Target, the mRNA interferase HigB: MRILSRSTLRNFGETHPDASEALKTWYYEASHADWQSPVDVKSAHRNASIIANNRVVFNIKGNSYRLIVAIRYDIGIIFIRFIGTHAEYDKVDAETI

Starting antibody Fv, heavy and light variable domains: VH: EVKLLESGPGLVQPSQTLSLTCTVSGFSLTTYAVSWVRQPPGKGLEWIAAIYSGDYKLYNSALKSRLSINRDTSKSQVFLKMNSLQTEDTAIYFCTRLENNQYFDYWGPGTMVTVSS VL: DIQMTQSPPSLSASLGDKVTITCQASQDLWNSVAWYQQKPGKAPRQLIRYANELELGTPSRFSGSGSGRDFSFSISNVASEDIASYYCLQDDDQWTFGAGTKLEIK

Backbone model:
Amino acid sequence: MRILSRSTLRNFGETHPDASEALKTWYYEASHADWQSPVDVKSAHRNASIIANNRVVFNIKGNSYRLIVAIRYDIGIIFIRFIGTHAEYDKVDAETI
Amino acid sequence: EVKLLESGPGLVQPSQTLSLTCTVSGFSLTTYAVSWVRQPPGKGLEWIAAIYSGDYKLYNSALKSRLSINRDTSKSQVFLKMNSLQTEDTAIYFCTRLENNQYFDYWGPGTMVTVSS
Amino acid sequence: DIQMTQSPPSLSASLGDKVTITCQASQDLWNSVAWYQQKPGKAPRQLIRYANELELGTPSRFSGSGSGRDFSFSISNVASEDIASYYCLQDDDQWTFGAGTKLEIK
């Protein structure tokens, strides 16, 4: 899958060094994945939340961080919408950000 | 056999609009993205635009205001338009296929476009 | 805008030599770099993806390394068919090619 924008993940890892390796691990897995549907995502990431508007919420470094993406399965692109702490995540609307 | 073939006007004048066509065979535009890359004579490569299956479009930020990419999937054709041509737009224009939406795996032979008064 | 600074612009080698080409990115790319070969009068061909992963059909004498901002491409045991221009490419945000390196054989 192509991931846009990967700089968002790198910038977050620079300001949150304890997230950096977990984000690289997620990035490596997702960039080499061929997810065709939410079922494939859930099979690879059992703790991921599948939500409306083609969005998925991933746990990064256990429960420390949330990653919100929008996935266009038809074109094989993952759009990064949000990366933040659990507390920051509670303040956003995952379906619309 | 995967093939891509560019066609265009050859010679155009400054300030005119360039229209290029890429005709593809051996794959479907409903499955693969197609991109345009140019190379000025004796110089390096520059990515221009891409169109994905599902009609998602990307443009080089420096050129975006002058570009339009479109396709006709039933004719297996991708079209590039570039407005306000300048002599710096003189280049070989390649169309190319994107594998895994990331890398250019098949290329056409290119078509030379010369912008000169 | 991500810039890719490639060096050297040209190099000359004898058959059997090892040559190395470098690219420096203006920002951290993790592993989002590819390497292309363009033989005279031909379209480019991708040799390496993800900085160090050889494409199917790429001879094992080609290699890539690096991460972050600093990337290298090497040809061991240079052969006459390796006469080409070589380009790094960032594929992280859009696509940006390096300026290229022309390899000649003495």
């Amino acid at each position: 899958m192509r991931i846009l924008s990967r700089s968002t993940l790198r910038n977050f890892g620079e300001t949150h060094p304890d997230a950096s390796e977990a984000l690289k691990t997620w990035y490596y897995e997702a960039s080499h994945a061929d997810w065709q549907s939410p079922v494939d995502v859930k099979s690879a990431h059992r703790n991921a939340s599948i939500i409306a508007n083609n969005r998925v919420v991933f746990n990064i470094k256990g429960n420390s961080y949330r990653l919100i993406v929008a996935i266009r399965y038809d074109i094989g692109i993952i759009f990064i919408r949000f990366i933040g702490t659990h507390a920051e995540y509670d303040k956003v609307d995952a379906e619309t950000i | 056999e995967v093939k891509l073939l560019e066609s265009g006007p050859g010679l155009v004048q400054p300030s005119q609009t360039l229209s290029l066509t890429c005709t593809v065979s051996g794959f479907s535009l409903t499955t693969y993205a197609v991109s345009w890359v140019r190379q000025p004579p004796g110089k390096g490569l520059e990515w221009i635009a891409a169109i994905y299956s599902g009609d998602y479009k990307l443009y080089n930020s420096a050129l975006k205001s002058r570009l339009s990419i479109n396709r006709d999937t039933s004719k297996s054709q991708v079209f590039l338009k570039m407005n306000s041509l300048q002599t710096e737009d003189t280049a070989i224009y390649f169309c190319t296929r994107l594998e895994n939406n990331q890398y250019f795996d098949y290329w056409g032979p290119g078509t030379m476009v010369t912008v000169s008064s | 805008d991500i810039q890719m600074t490639q060096s050297p612009p040209s190099l000359s080698a004898s058959l059997g030599d090892k040559v190395t080409i470098t690219c420096q990115a203006s920002q951290d790319l993790w592993n989002s770099v590819a390497w292309y070969q363009q033989k005279p009068g031909k379209a480019p061909r991708q040799l390496i993806r993800y900085a160090n992963e050889l494409e199917l059909g790429t001879p094992s004498r080609f290699s890539g390394s690096g991460s972050g901002r600093d990337f290298s491409f090497s040809i061991s045991n240079v052969a006459s068919e390796d006469i080409a221009s070589y380009y790094c490419l960032q594929d992280d945000d859009q696509w940006t090619f390096g300026a290229g390196t022309k390899l000649e054989i003495k």

The site on HigB has a helical face bearing basic R6, R10 and K24 alongside aromatic Y27, Y28 and H32. Next to it, R2 adjoins a hydrophobic patch of I75, I77 and F79. At the start, the light chain covers the helices, heavy CDR-H2 covers the patch, and both chains reach R2.

Numbering is sequential along each chain. Antibody residues are marked heavy or light, and all others belong to HigB. The structures are computed rather than measured, so every effect on binding is a prediction.

## Candidate 1: heavy Q102K, light S32N

With heavy Q102K and light S32N, the modelled interface improves. Light S32 hydrogen-bonds to R6 and Y27; the larger asparagine gives up R6 but both bonds to and packs against Y27. In CDR-H3, heavy Q102 rests on R2, whereas the lysine only grazes it. Closer fit around Y27 may explain the gain, though neither mutation is tested alone. Both are carried forward.

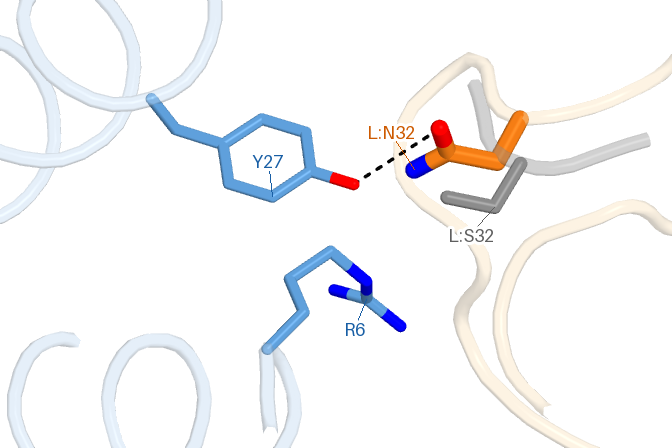
Light S32N beside R6 and Y27, with the old side chain gray, the new one orange and target residues blue. These views use one predicted model apiece and draw its polar contacts as dashes; the text goes by what most predictions agree on, which may be fewer bonds.

## Candidate 2: heavy N100L, light Y50A

Predicted binding is sharply reduced by heavy N100L and light Y50A, and the model cannot place the antibody reliably. In the best design so far, heavy N100 hydrogen-bonds to the backbone of M1 and S31, while light Y50, in CDR-L2, packs against Y28 and H32 and bonds to S31. Leucine has no polar side-chain group and alanine no ring, so either loss could be responsible.

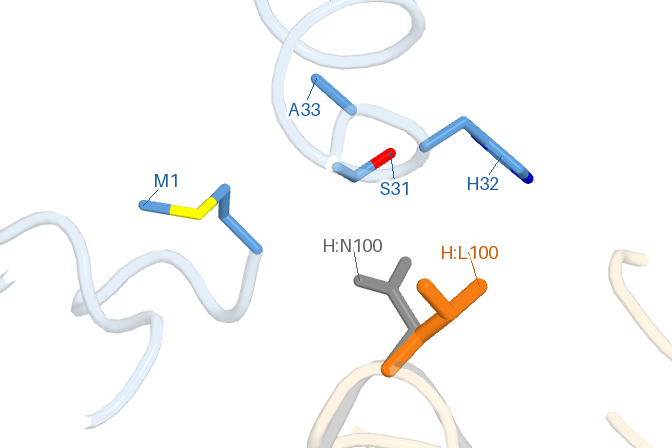
Heavy N100L with target M1, S31, H32 and A33.

## Candidate 3: heavy G54Q, light L29I, light Y50M

Combining heavy G54Q, light L29I and light Y50M makes the modelled interface deteriorate greatly. Methionine at light 50 still lies against Y28 and H32 but loses the hydrogen bond to S31. Glutamine at heavy 54 presses on D74 and I75, which glycine scarcely reaches, and light 29 stays marginal to R6. The lost bond or added bulk in CDR-H2 may be the cost.

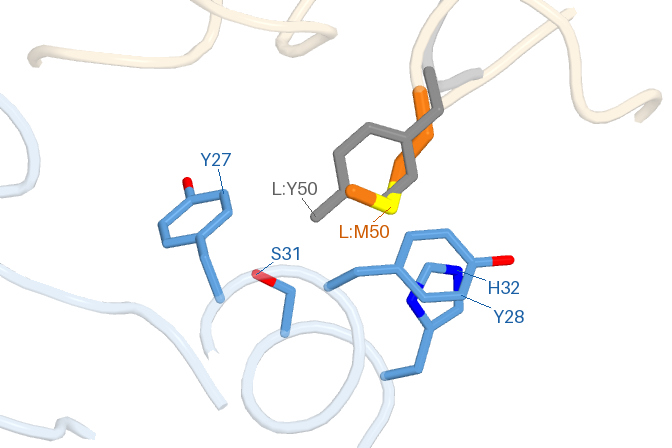
Light Y50M with target Y27, Y28, S31 and H32.

## Candidate 4: heavy Y52F, light D28W

Heavy Y52F and light D28W leave predicted binding reduced. Phenylalanine keeps the contact with I77 and adds R2. Tryptophan at light 28, in CDR-L1, retains packing and a backbone hydrogen bond with R10 but loses the bond to R6, and light W30 slips off R10. Removing an acid relieves a like-charge approach to E14, yet may suit this largely basic surface poorly.

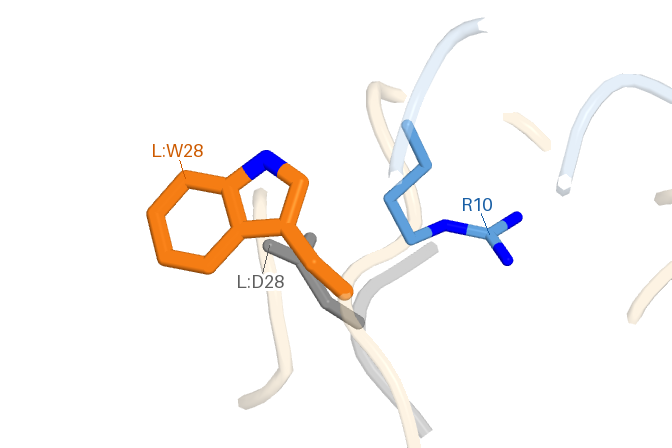
Light D28W beside target R10.

## Candidate 5: heavy S53F, light D91S, light D93W

The modelled interface deteriorates markedly with heavy S53F, light D91S and light D93W. Heavy 53 trades a hydrogen bond to the D74 backbone for packing along D74, I75 and G76. In CDR-L3, light 91 keeps its backbone bond to R2, and tryptophan at light 93 reaches L4. The added packing brings no net benefit, perhaps because two acids disappear near the target's arginines.

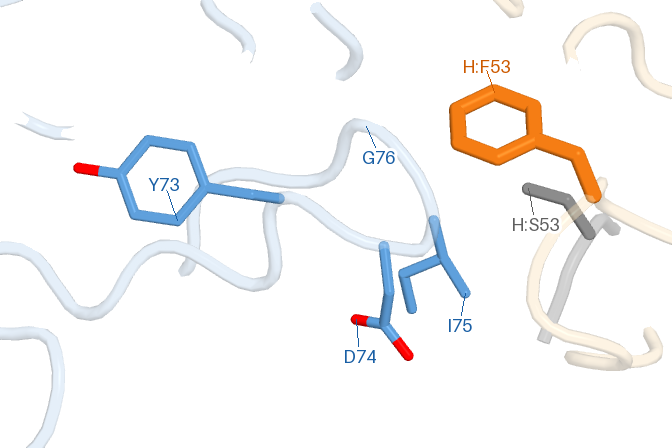
Heavy S53F with target Y73, D74, I75 and G76.

## Candidate 6: heavy G54S, light E53R

Heavy G54S with light E53R greatly reduces predicted binding, leaving no dependable pose. Heavy G54 only skims R72, D74 and I75, while light E53 hydrogen-bonds to Y28. Glycine may permit a loop shape that other residues resist, and the arginine reverses a charge facing a basic target. The two effects cannot be separated.

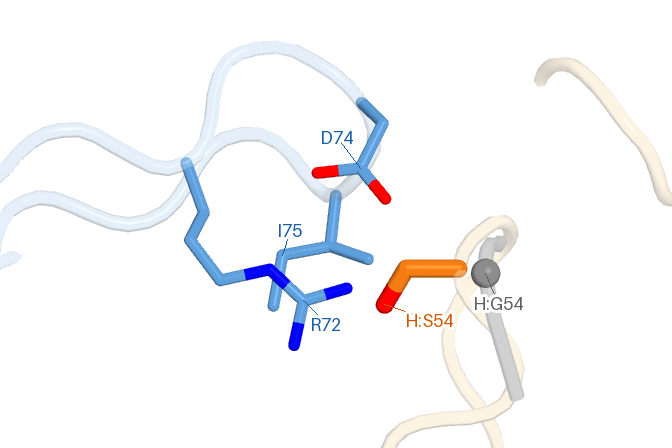
Heavy G54S, laid onto the earlier design's pose, with target R72, D74 and I75.

## Candidate 7: heavy Y52F, heavy S53G, light W30I

Under heavy Y52F, heavy S53G and light W30I, predicted binding is improved. Isoleucine at light 30 keeps the tryptophan's contacts with R6, K24 and Y27 but releases L9 and R10. Around it, light D28 gains a salt bridge to K24, light D92 gains one to R10, and light Q27 settles against R10.

Heavy F52 stays on I77, and heavy G53 forfeits the bond to D74. The smaller light 30 may let neighboring acids reach their partners, although the gain belongs to the whole set. This becomes the best design so far.

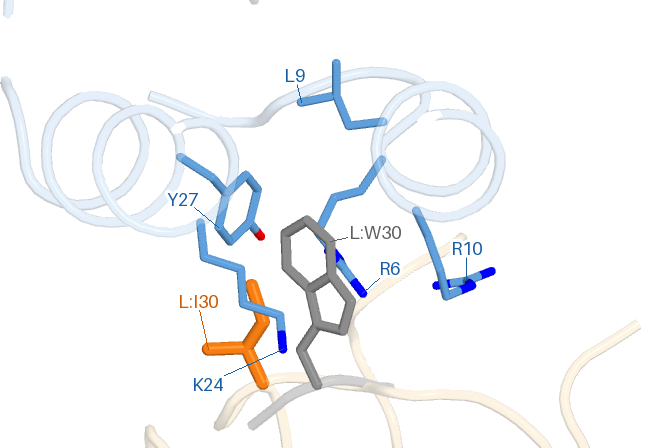
Light W30I with target R6, L9, R10, K24 and Y27.

## Candidate 8: heavy T31R, light N31D, light Q94I

Adding heavy T31R, light N31D and light Q94I improves the modelled interface. Light N31 hardly meets Y28, but the aspartate packs against it and hydrogen-bonds to H32, a natural partner for a carboxylate. Light 94 loses its backbone bond to R2, while adjacent light D93 gains one and also bonds to the backbone of R6 and S7. Heavy 31, in CDR-H1, makes no steady contact before or after. The new polar contacts plausibly account for the gain, and all three mutations are kept.

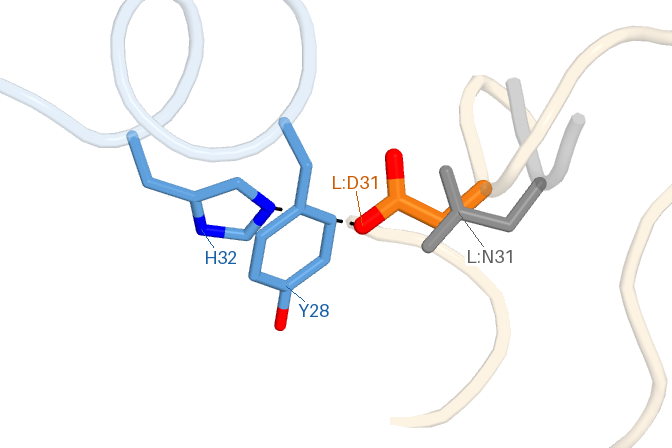
Light N31D with target Y28 and H32.

## Candidate 9: heavy F52I, light D28E, light Y50L

Predicted binding is reduced when heavy F52I, light D28E and light Y50L come together. Isoleucine still packs against I77, and glutamate preserves both the K24 salt bridge and the backbone bond to R10. Leucine at light 50 touches H32 but lacks the tyrosine's hydrogen bond to the S31 backbone. That is the clearest loss, though subtler changes of shape may contribute.

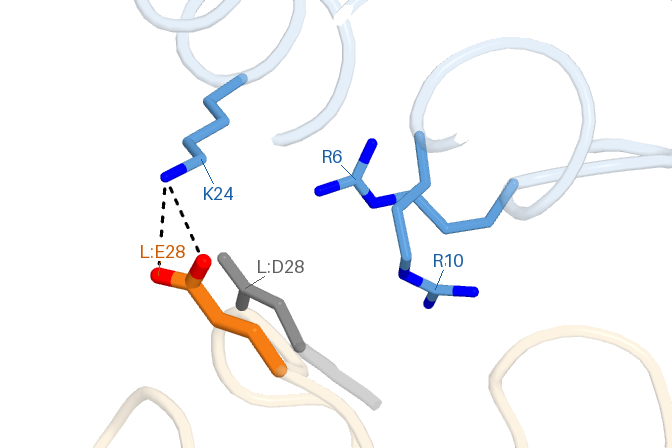
Light D28E with target R6, R10 and K24.

## Candidate 10: heavy F52Y, light D31T

With heavy F52Y and light D31T, the modelled interface deteriorates. Either ring at heavy 52 rests on I77. Threonine at light 31, however, loses the hydrogen bond to H32 and only brushes Y28. This suggests that the aspartate's reach and charge matter, and a new bond from light D93 to S5 evidently does not compensate.

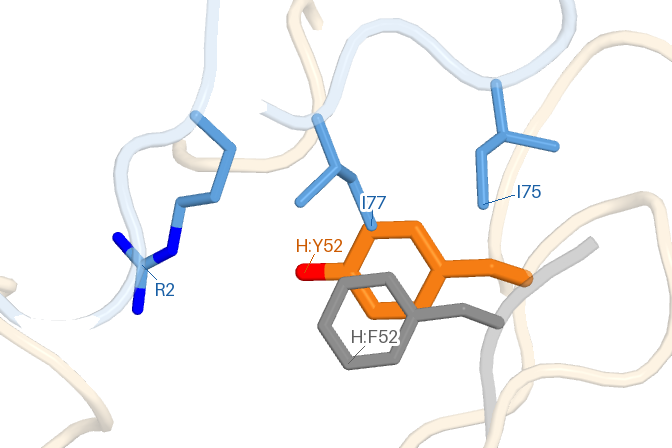
Heavy F52Y with target R2, I75 and I77.

## Candidate 11: heavy N101T, light N32Q

Heavy N101T and light N32Q leave predicted binding essentially unchanged. Threonine keeps the backbone bond to R2, exchanges a bond to the I75 backbone for one to the R2 backbone, and packs against G76. Glutamine stays on Y27 but moves its hydrogen bond to S31. Light D92 gains bonds to Y27 as light D93 loses those to R6 and S7. The exchanges appear to cancel, and neither mutation is retained.

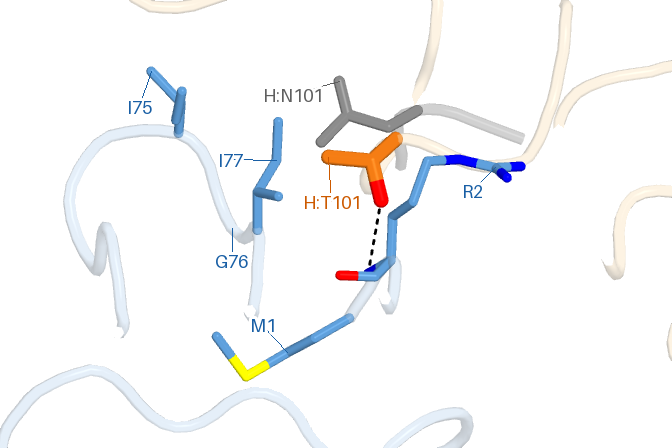
Heavy N101T with target M1, R2, I75, G76 and I77.

## Candidate 12: light I30E, light D31V, light D92R

Light I30E, D31V and D92R reduce predicted binding severely, and no convincing complex emerges. Glutamate replaces the hydrophobic side chain lying on R6, K24 and Y27, and valine cannot reproduce the bond to H32. Arginine at light 92 puts positive charge where aspartate pairs with R10, making repulsion a likely contributor.

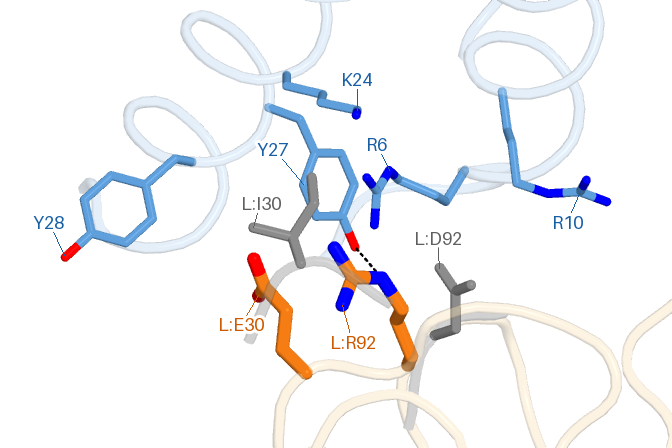
Light D92R and I30E with target R6, R10, K24, Y27 and Y28.

## Candidate 13: light D28Q, light D93M, light I94W

After light D28Q, D93M and I94W, the modelled interface deteriorates so far that the pose is uncertain. Neutral glutamine cannot keep the K24 salt bridge, and methionine cannot make the side-chain bonds of light D93 to R6 and S7. Tryptophan adds bulk where isoleucine just reaches R2. Lost charge and crowding are both possible causes.

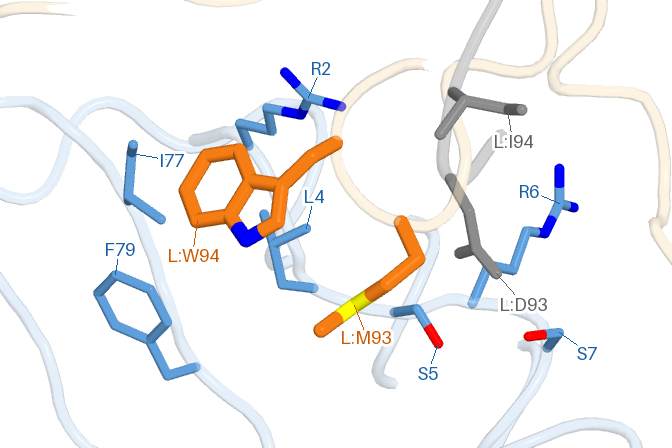
Light D93M and I94W with target R2, L4, S5, R6, S7, I77 and F79.

## Candidate 14: light D31F, light N32F, light D92Y

Introducing light D31F, N32F and D92Y brings a large reduction in predicted binding, with no trustworthy pose. The original side chains hydrogen-bond to H32, hydrogen-bond to Y27 and form a salt bridge with R10, respectively. Although the target is aromatic here, large rings probably cannot replace these compact polar partners all at once.

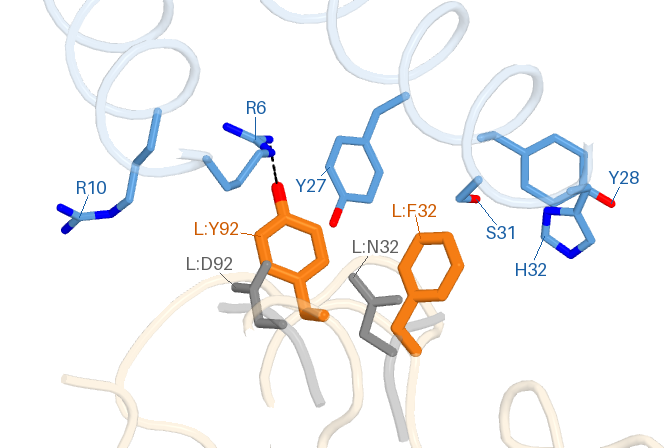
Light D92Y and N32F with target R6, R10, Y27, Y28, S31 and H32.

## Candidate 15: heavy F52Y, light Q27H, light D91S

For heavy F52Y, light Q27H and light D91S, predicted binding is reduced. Each position keeps its contact, with I77, R10 and the backbone-mediated bond to R2, respectively. Nearby, light D93 loses its bonds to R6 and S7 and cedes its R2 bond to light I94. A shift in CDR-L3 may be responsible, but the direct contacts do not explain the result.

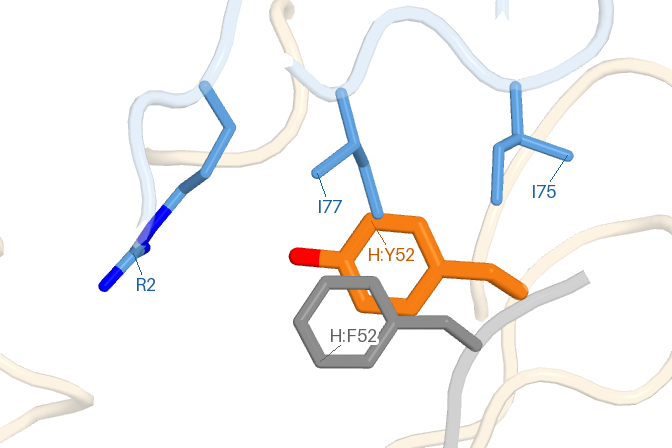
Heavy F52Y with target R2, I75 and I77.

## What HigB asks of a binder

The best design overall is candidate 8, whose confidently modelled interface is predicted to be far better than the starting one. It carries heavy T31R, Y52F, S53G and Q102K with light W30I, N31D, S32N and Q94I.

Final sequence: VH: EVKLLESGPGLVQPSQTLSLTCTVSGFSLTRYAVSWVRQPPGKGLEWIAAIFGGDYKLYNSALKSRLSINRDTSKSQVFLKMNSLQTEDTAIYFCTRLENNKYFDYWGPGTMVTVSS VL: DIQMTQSPPSLSASLGDKVTITCQASQDLIDNVAWYQQKPGKAPRQLIRYANELELGTPSRFSGSGSGRDFSFSISNVASEDIASYYCLQDDDIWTFGAGTKLEIK

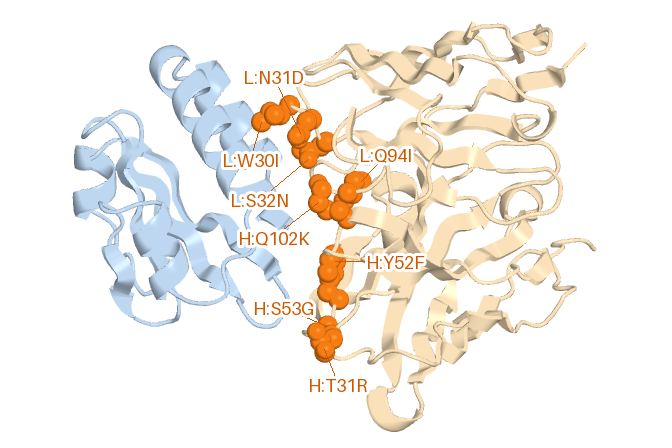
The final complex, with the target pale blue, the binder pale orange and side chains that differ from the start as orange spheres.

Because mutations come in groups, individual preferences remain inferences. On the helical face, the predictions favor short acids: light D28 for K24, light D92 for R10, light D93 for R6 and S7, and light D31 for H32. They also favor a moderately sized hydrophobe at light 30, an amide at light 32 against Y27, and tyrosine at light 50, which combines packing on H32 with a bond to S31.

On the hydrophobic patch, the modelled interface is served by heavy F52 on I77 and heavy Y56 on L4 and F79, with glycines at heavy 53 and 54. R2 is held by heavy N101, light W95 and the CDR-L3 backbone. The predictions argue against reversing or removing the light-chain acids, enlarging heavy 53 or 54, and trading well-placed hydrogen bonds for hydrophobic bulk.